User: The target is a histidine kinase from Methanosarcinaceae: MKKFDINLESLINSSPIVIFLCKATENWPVELITENVRNFGHEVEEFTLRGVRYLDIVHPEDKEKVKEEVARCSEKGCAELTQEYRIFTASGEVRWVEVKVLIRRDENGRVSHYQGTLCDATQRKKAEESVQKALKKKNELKNIIKSSPVFVFLCKPEERWPVEFVSENITKLEYTPEDFTSGKIKFEDLIHPEDRKRIRSEVARFSREGYEECT

The starting nanobody, numbered sequentially like the target, is: QVQLVESGGGLVQAGGSLRLSCAASGRGVYLYTFGWFRQAPGKEREIVGAINGDGSSTYYADSVRGRVTISRDYAQNTVYLQMNSLKPEDTAVYYCAAVWNLDDEPVLPEEEYDYWGQGTQVTVSS

The predicted pose of the binder on its target:
Amino acid sequence: MKKFDINLESLINSSPIVIFLCKATENWPVELITENVRNFGHEVEEFTLRGVRYLDIVHPEDKEKVKEEVARCSEKGCAELTQEYRIFTASGEVRWVEVKVLIRRDENGRVSHYQGTLCDATQRKKAEESVQKALKKKNELKNIIKSSPVFVFLCKPEERWPVEFVSENITKLEYTPEDFTSGKIKFEDLIHPEDRKRIRSEVARFSREGYEECT
Amino acid sequence: QVQLVESGGGLVQAGGSLRLSCAASGRGVYLYTFGWFRQAPGKEREIVGAINGDGSSTYYADSVRGRVTISRDYAQNTVYLQMNSLKPEDTAVYYCAAVWNLDDEPVLPEEEYDYWGQGTQVTVSS
């Protein structure tokens, strides 16, 4: 008979999720924290023997908001909340964490403990920041083009230069961007007939020799 | 196992400003209380000021109150002493010191500090 031997502590400690229990007293003394807190370079003994409290590892700029959110939830009778904030590793590096908190109450209904899970969210937060920075830069460029006297075209290097993109300020000339992107109007159609041969010749030459700005 | 390295000392004219830096390395240094001390020639070492681990409490000696500011940069693990309106009496070797203390009160006796830097000379000319 094959016995299926599962060690719950081993399963928890191989998880990326740290489990903790704190007293709901000043700076949240830690009663329990799982050994996988080593994922942040910390040791259990820092909390249990050396008296490091949960809020001691929270980034100073986030500490007050973390406390206020938990206090507000507790006052309203909420049982749980999710927070994101920064903590220090043992080496002093900053990590973002997602923390889910269960508010535990004693038999008199008073908040006695905070039980929770803590998970590294640093990679996700960095990715979100990169996306927000890119979006902000895109919007800044869009506003510059929109207010500019310059019209911007992205054209295919094909006959008559079909338009893939045109800046929205083209509406100042009583066109829509769709007039171009649909294929109804090619970039060459905007060029005075007398200039078309010369400009075609200049664009073809620059394409062969290495592109520089044409005006 | 904490190491402290001071920098930023030098010669400055009276009335000038100078910022001293204390680069800290070691496990859990962001929890430590830091003190700045100074020792003028022929005098006993005296506290200049202190800051607790999360920066919520600071202390300044009466002799420098209003002229100095202590701050921390957690990203660089560095403690700063900004000194303004310098006087010739401020000429001394300045030391950074650290102790693991989780209390909010940053003022501790000098003998409680476990780690000390090498010191940096500040000379204020008249």

Expert: All structures and outcomes here are computed predictions, not laboratory measurements.

User: What does Asp54Asn/Leu102Arg do to the nanobody?

Expert: Predicted binding is weaker. In the starting design, Asp54 in CDR2 packs against the target's Pro60 and forms a salt bridge with Lys63, while Leu102 in CDR3 makes a backbone hydrogen bond to the target's Arg53. The variant has no reliable pose. Losing the acid may hurt, as may placing a positive charge near Arg53.

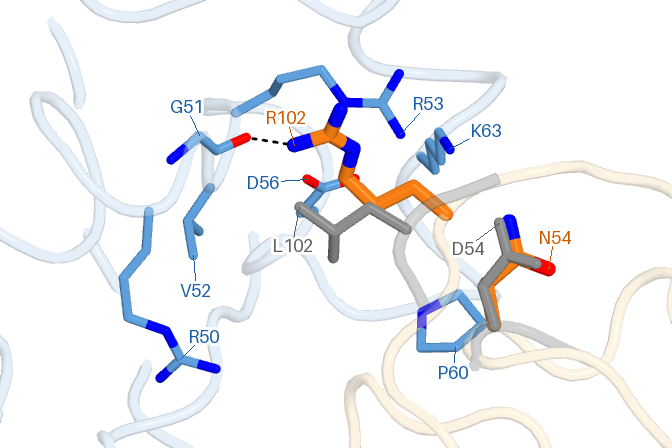
Asp54Asn/Leu102Arg near target Arg53, Pro60 and Lys63, with old side chains gray, new ones orange and target residues blue. Each close-up shows one of several predicted models, with close polar atoms joined by dashes; the text goes by what most predictions agree on, which may be fewer bonds.

User: How about Gly28Leu/Leu102Trp?

Expert: This is predicted to be roughly neutral, so the starting design stays. Leu28 in CDR1 keeps glycine's backbone hydrogen bond with the target's Ala90 and packs against Ala90 and Glu46. Trp102 lies against target residues 51 to 53 but loses the hydrogen bond to Arg53, so gains and losses may cancel.

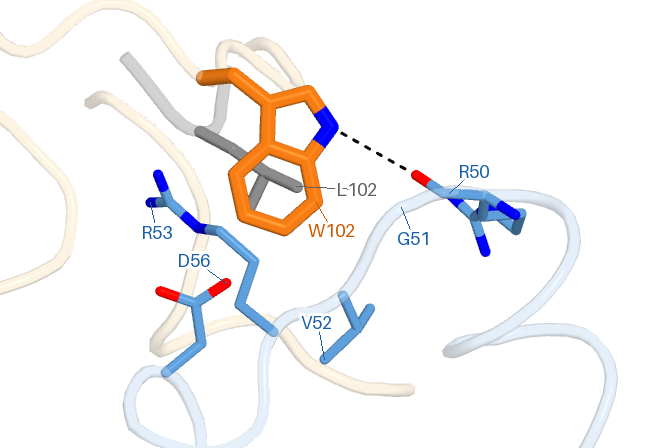
Leu102Trp beside target Gly51, Val52 and Arg53.

User: And Tyr30Trp/Leu31Phe, both in CDR1?

Expert: Predicted affinity falls sharply. Tyr30 originally rests on the target's Phe88 and Gly92, and Leu31 on its Asp56. With larger side chains at both positions, the model cannot place the binder confidently, perhaps because of crowding.

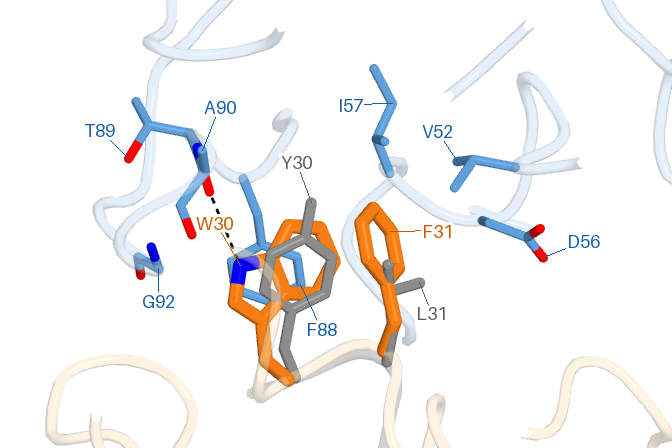
Tyr30Trp/Leu31Phe near target Asp56, Phe88 and Gly92.

User: What happens with Gly28Met/Leu31Met/Asp54Glu/Leu102Thr?

Expert: It is predicted to weaken binding. Met28 adds packing on the target's His42, Glu46, Val52 and Ala90, Met31 reaches Val52, and Thr102 keeps the hydrogen bond to Arg53. Glu54 still pairs with the target's Lys63 but leaves Pro60. That loss may matter, though the largely richer contacts do not readily explain the decline.

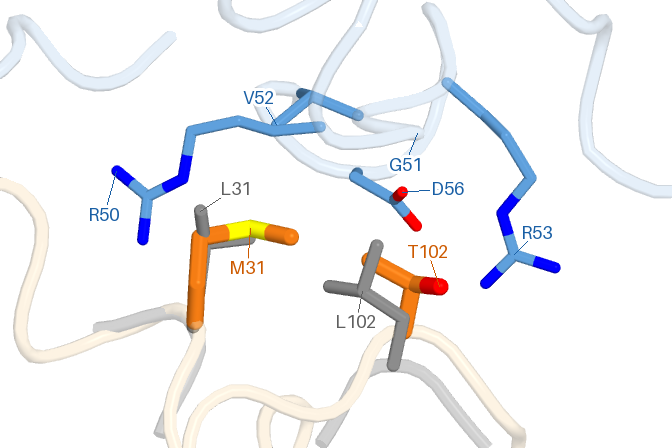
Leu31Met and Leu102Thr near target Val52, Arg53 and Asp56.

User: What about Arg27His/Leu31Tyr/Asp54Gly/Leu102Ile?

Expert: Predicted binding is much weaker, with no dependable pose. The starting Arg27 in CDR1 forms a salt bridge with the target's Glu46 and a hydrogen bond to the Gly41 backbone. Shorter, mostly neutral histidine is a poor substitute, and Gly54 cannot pair with Lys63, but no single mutation can be blamed.

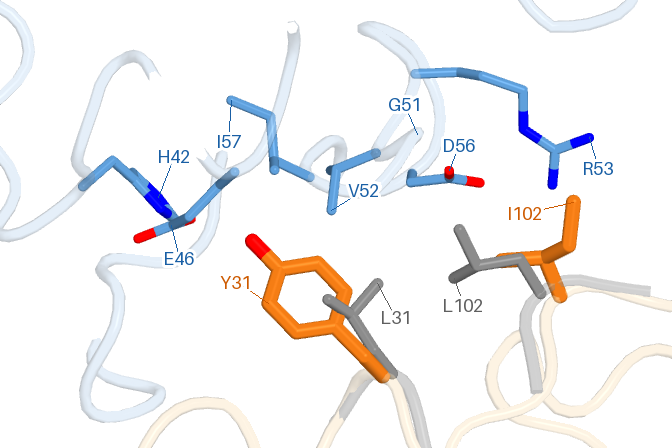
Leu31Tyr and Leu102Ile, overlaid on the earlier pose, near target Val52, Arg53 and Asp56.

User: How does Asp54Ile/Asp104Ala fare?

Expert: It is predicted to be strongly deleterious, and the binder's placement becomes uncertain. Asp104 in CDR3 sits near the target's like-charged Glu26, so alanine might relieve repulsion. Any relief is presumably outweighed by losing Asp54's salt bridge to the target's Lys63.

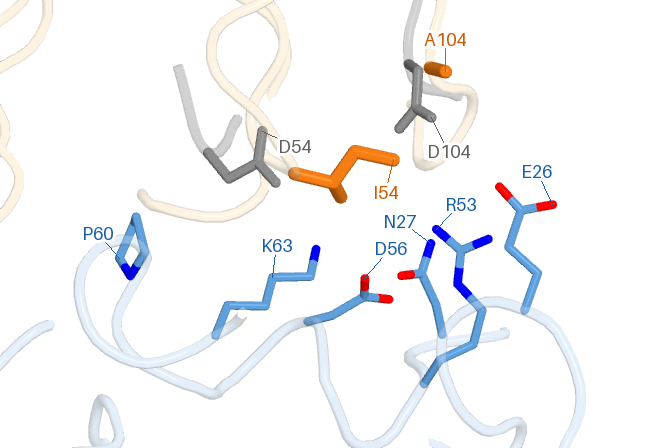
Asp54Ile/Asp104Ala near target Glu26, Pro60 and Lys63.

User: What does Gly28Arg/Tyr30Phe do?

Expert: Predicted affinity rises, making this the running best. Arg28 keeps the backbone bond with the target's Ala90, adds a hydrogen bond to Gly41 and takes over the Glu46 salt bridge from Arg27, although it sits near the target's positive Arg50. Phe30, lacking the hydroxyl, packs on the target's hydrophobic Ile57 and Phe88. Either mutation could supply the gain.

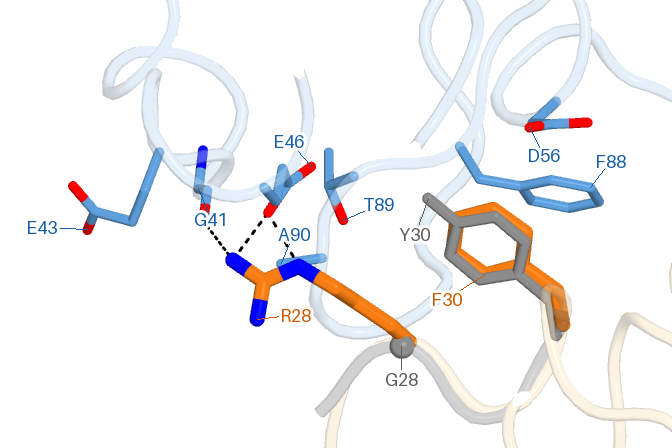
Gly28Arg/Tyr30Phe near target Gly41, Glu46, Phe88 and Ala90.

User: From there, what about Arg28Ser/Phe30Tyr/Gly53His/Trp100Leu?

Expert: Predicted affinity is far lower, and no convincing pose emerges. Serine cannot reproduce Arg28's salt bridge, and leucine offers less surface than Trp100 in CDR3, which packs on the target's Arg50 and Val52. Tyr30 restores the starting residue, while His53 adds bulk where glycine has no steady contact. Their effects cannot be separated.

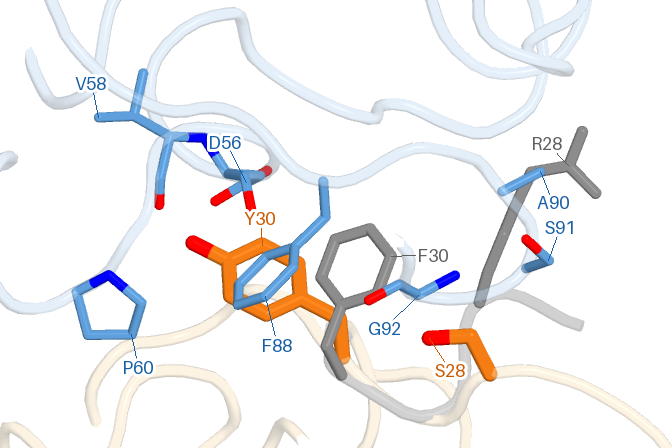
Arg28Ser and Phe30Tyr, overlaid on the earlier pose, near target Phe88, Ala90 and Gly92.

User: And Phe30Leu/Leu31Arg/Asp54Gly/Leu102Ser?

Expert: This is predicted to weaken binding greatly. It removes the ring against the target's Phe88, the acid facing Lys63 and both leucines touching Val52. Arg31 could in principle pair with the target's Asp56, but there is no trustworthy pose to support that.

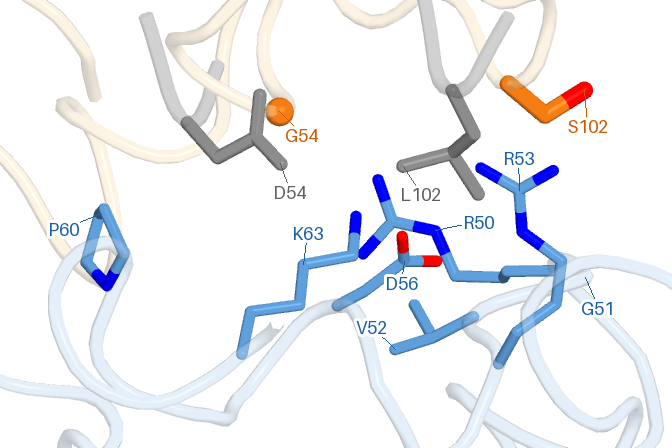
Asp54Gly and Leu102Ser, overlaid on the earlier pose, near target Val52, Arg53 and Lys63.

User: What comes of Arg28Leu/Asp104Glu?

Expert: Predicted binding is stronger, and this becomes the running best. Leu28 retains the backbone bond with the target's Ala90 and packs on Glu46, while the binder's Arg27 regains its salt bridge to Glu46. Removing the positive charge near the target's Arg50 may help. Glu104 remains close to the target's Glu26, so the contacts show no obvious benefit there.

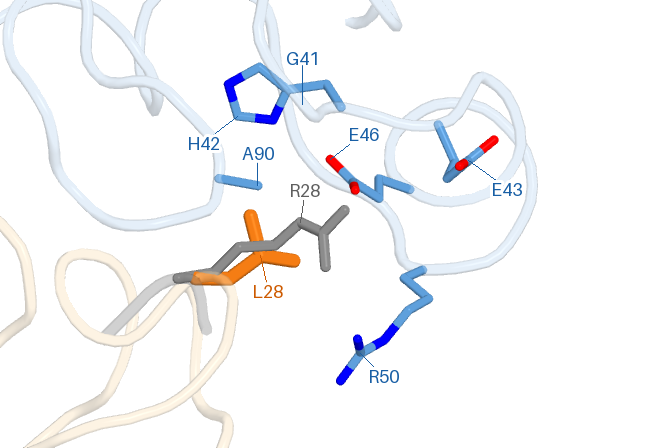
Arg28Leu near target Glu46, Arg50 and Ala90.

User: How about Arg27Trp/Leu28Arg on that design?

Expert: Predicted affinity drops steeply, leaving no reliable pose. Tryptophan cannot replace Arg27's salt bridge to the target's Glu46. Since Arg28 makes that bridge in an earlier variant, the bulky ring at 27 is the likelier problem.

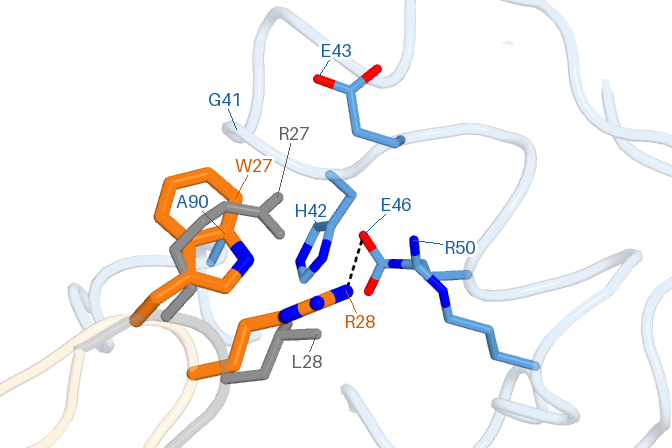
Arg27Trp/Leu28Arg near target Gly41, Glu46 and Ala90.

User: What about Gly26Ala/Arg27Ser/Leu31Phe/Leu102Ile?

Expert: The combination is predicted to be highly deleterious, and the model finds no clear placement. Gly26 only grazes the target's Ala90, but Ser27 leaves neither 27 nor 28 with a charge for Glu46. Phe31 and branched Ile102 may also fit poorly where the leucines meet the target's Val52.

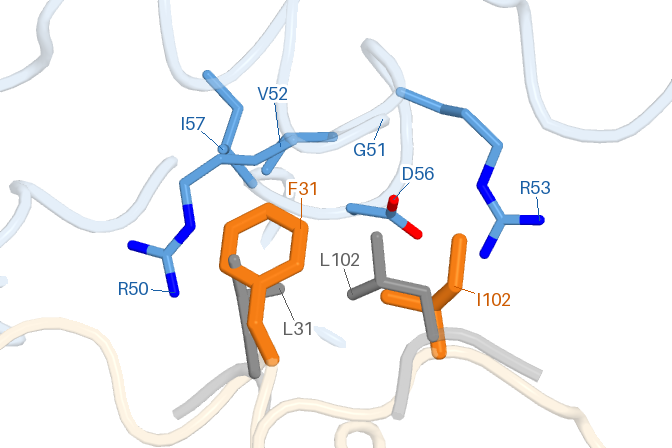
Leu31Phe and Leu102Ile, overlaid on the earlier pose, near target Val52, Arg53 and Asp56.

User: And Arg27Trp/Trp100Gln?

Expert: Predicted binding is far weaker, without a credible pose. The binder gives up both Arg27's bonds to the target's Gly41 and Glu46 and Trp100's broad contact with Arg50 and Val52. Trp27 again looks unfavorable, though it is never tested alone.

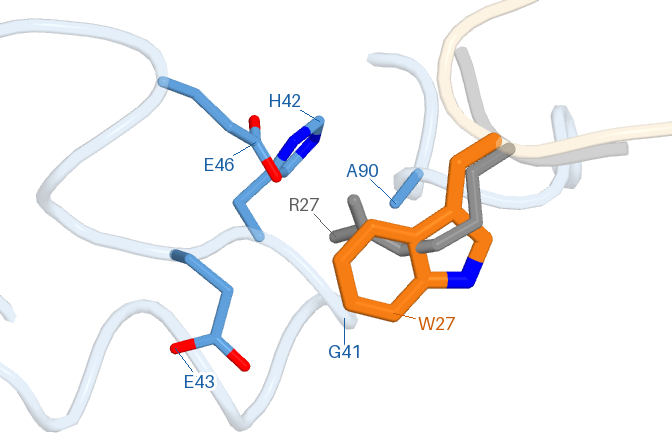
Arg27Trp near target Gly41, Glu43 and Glu46.

User: What does Arg27Asp/Leu28Arg/Leu31Asn/Gly53Lys do?

Expert: It is predicted to strengthen binding, so all four mutations carry into the running best. Asp27 only brushes the target's Ala90, while Arg28 takes on the bonds to Gly41 and Glu46 and keeps the backbone bond with Ala90. Asn31 makes only slight contact with the target's Val52 and Asp56, but Lys53 in CDR2 adds a salt bridge to Asp56. That new charge pair plausibly helps, although no variant isolates it.

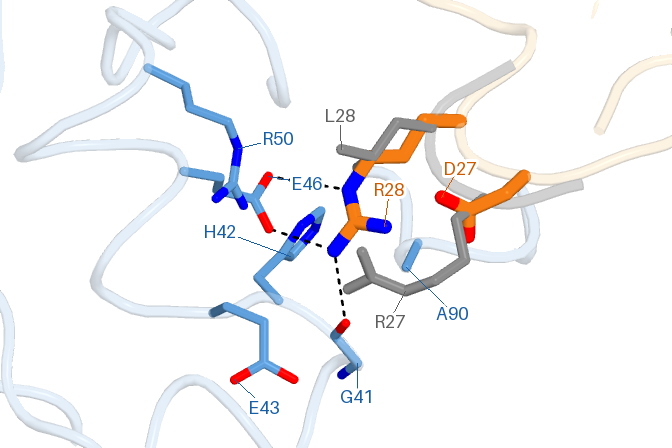
Arg27Asp and Leu28Arg near target Gly41, Glu46 and Ala90.

User: What happens with Asn31Phe/Leu102Pro?

Expert: Predicted affinity is much lower, and the pose becomes uncertain. Leu102 in the running best packs on the target's Val52 and Asp56 and hydrogen-bonds to Arg53. Proline has no backbone NH and restricts the loop, which could disrupt this arrangement. Phe31 may also crowd the surface that asparagine only skims.

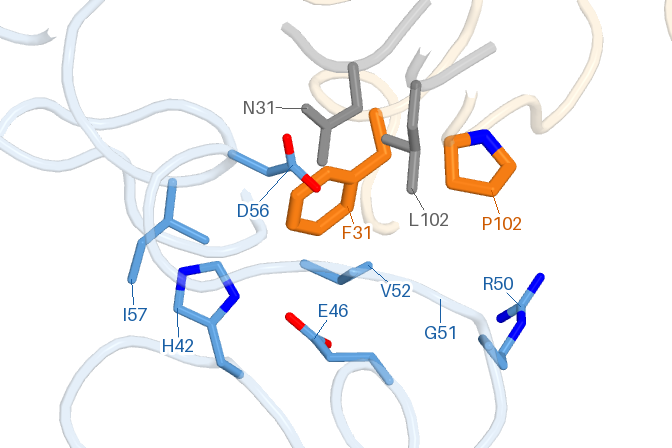
Asn31Phe/Leu102Pro near target Val52 and Asp56.

User: Which design is best overall, and what does this target want?

Expert: The best carries Arg27Asp/Gly28Arg/Tyr30Phe/Leu31Asn/Gly53Lys/Asp104Glu. Its modelled interface is confident, and its predicted binding is far stronger than the starting design's.

Its sequence is: QVQLVESGGGLVQAGGSLRLSCAASGDRVFNYTFGWFRQAPGKEREIVGAINKDGSSTYYADSVRGRVTISRDYAQNTVYLQMNSLKPEDTAVYYCAAVWNLDEEPVLPEEEYDYWGQGTQVTVSS

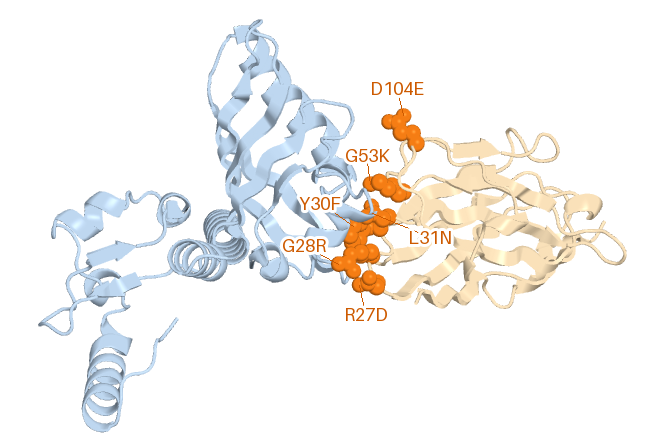
The final complex, with the target pale blue, the binder pale orange and side chains that differ from the start as orange spheres.

The predictions favor complementary charges around a hydrophobic contact. An arginine at binder position 27 or 28 should meet the target's Glu46 and Gly41 backbone. In the best design it is Arg28, whose backbone also bonds with Ala90. Binder Lys53 pairs with the target's Asp56, and binder Asp54 with Lys63 beside Pro60.

For packing, they favor Phe30 against the target's Ile57 and residues 88 to 90, Trp100 and Leu102 against Val52, and Leu102's backbone bond to Arg53. Framework Tyr74, never mutated, rests on the target's Pro60 and Phe88.

They disfavor losing the acid at binder position 54, replacing Trp100, and introducing tryptophan at 27, an aromatic ring at 31 or proline at 102. Because every variant combines mutations, these preferences are inferences rather than isolated effects.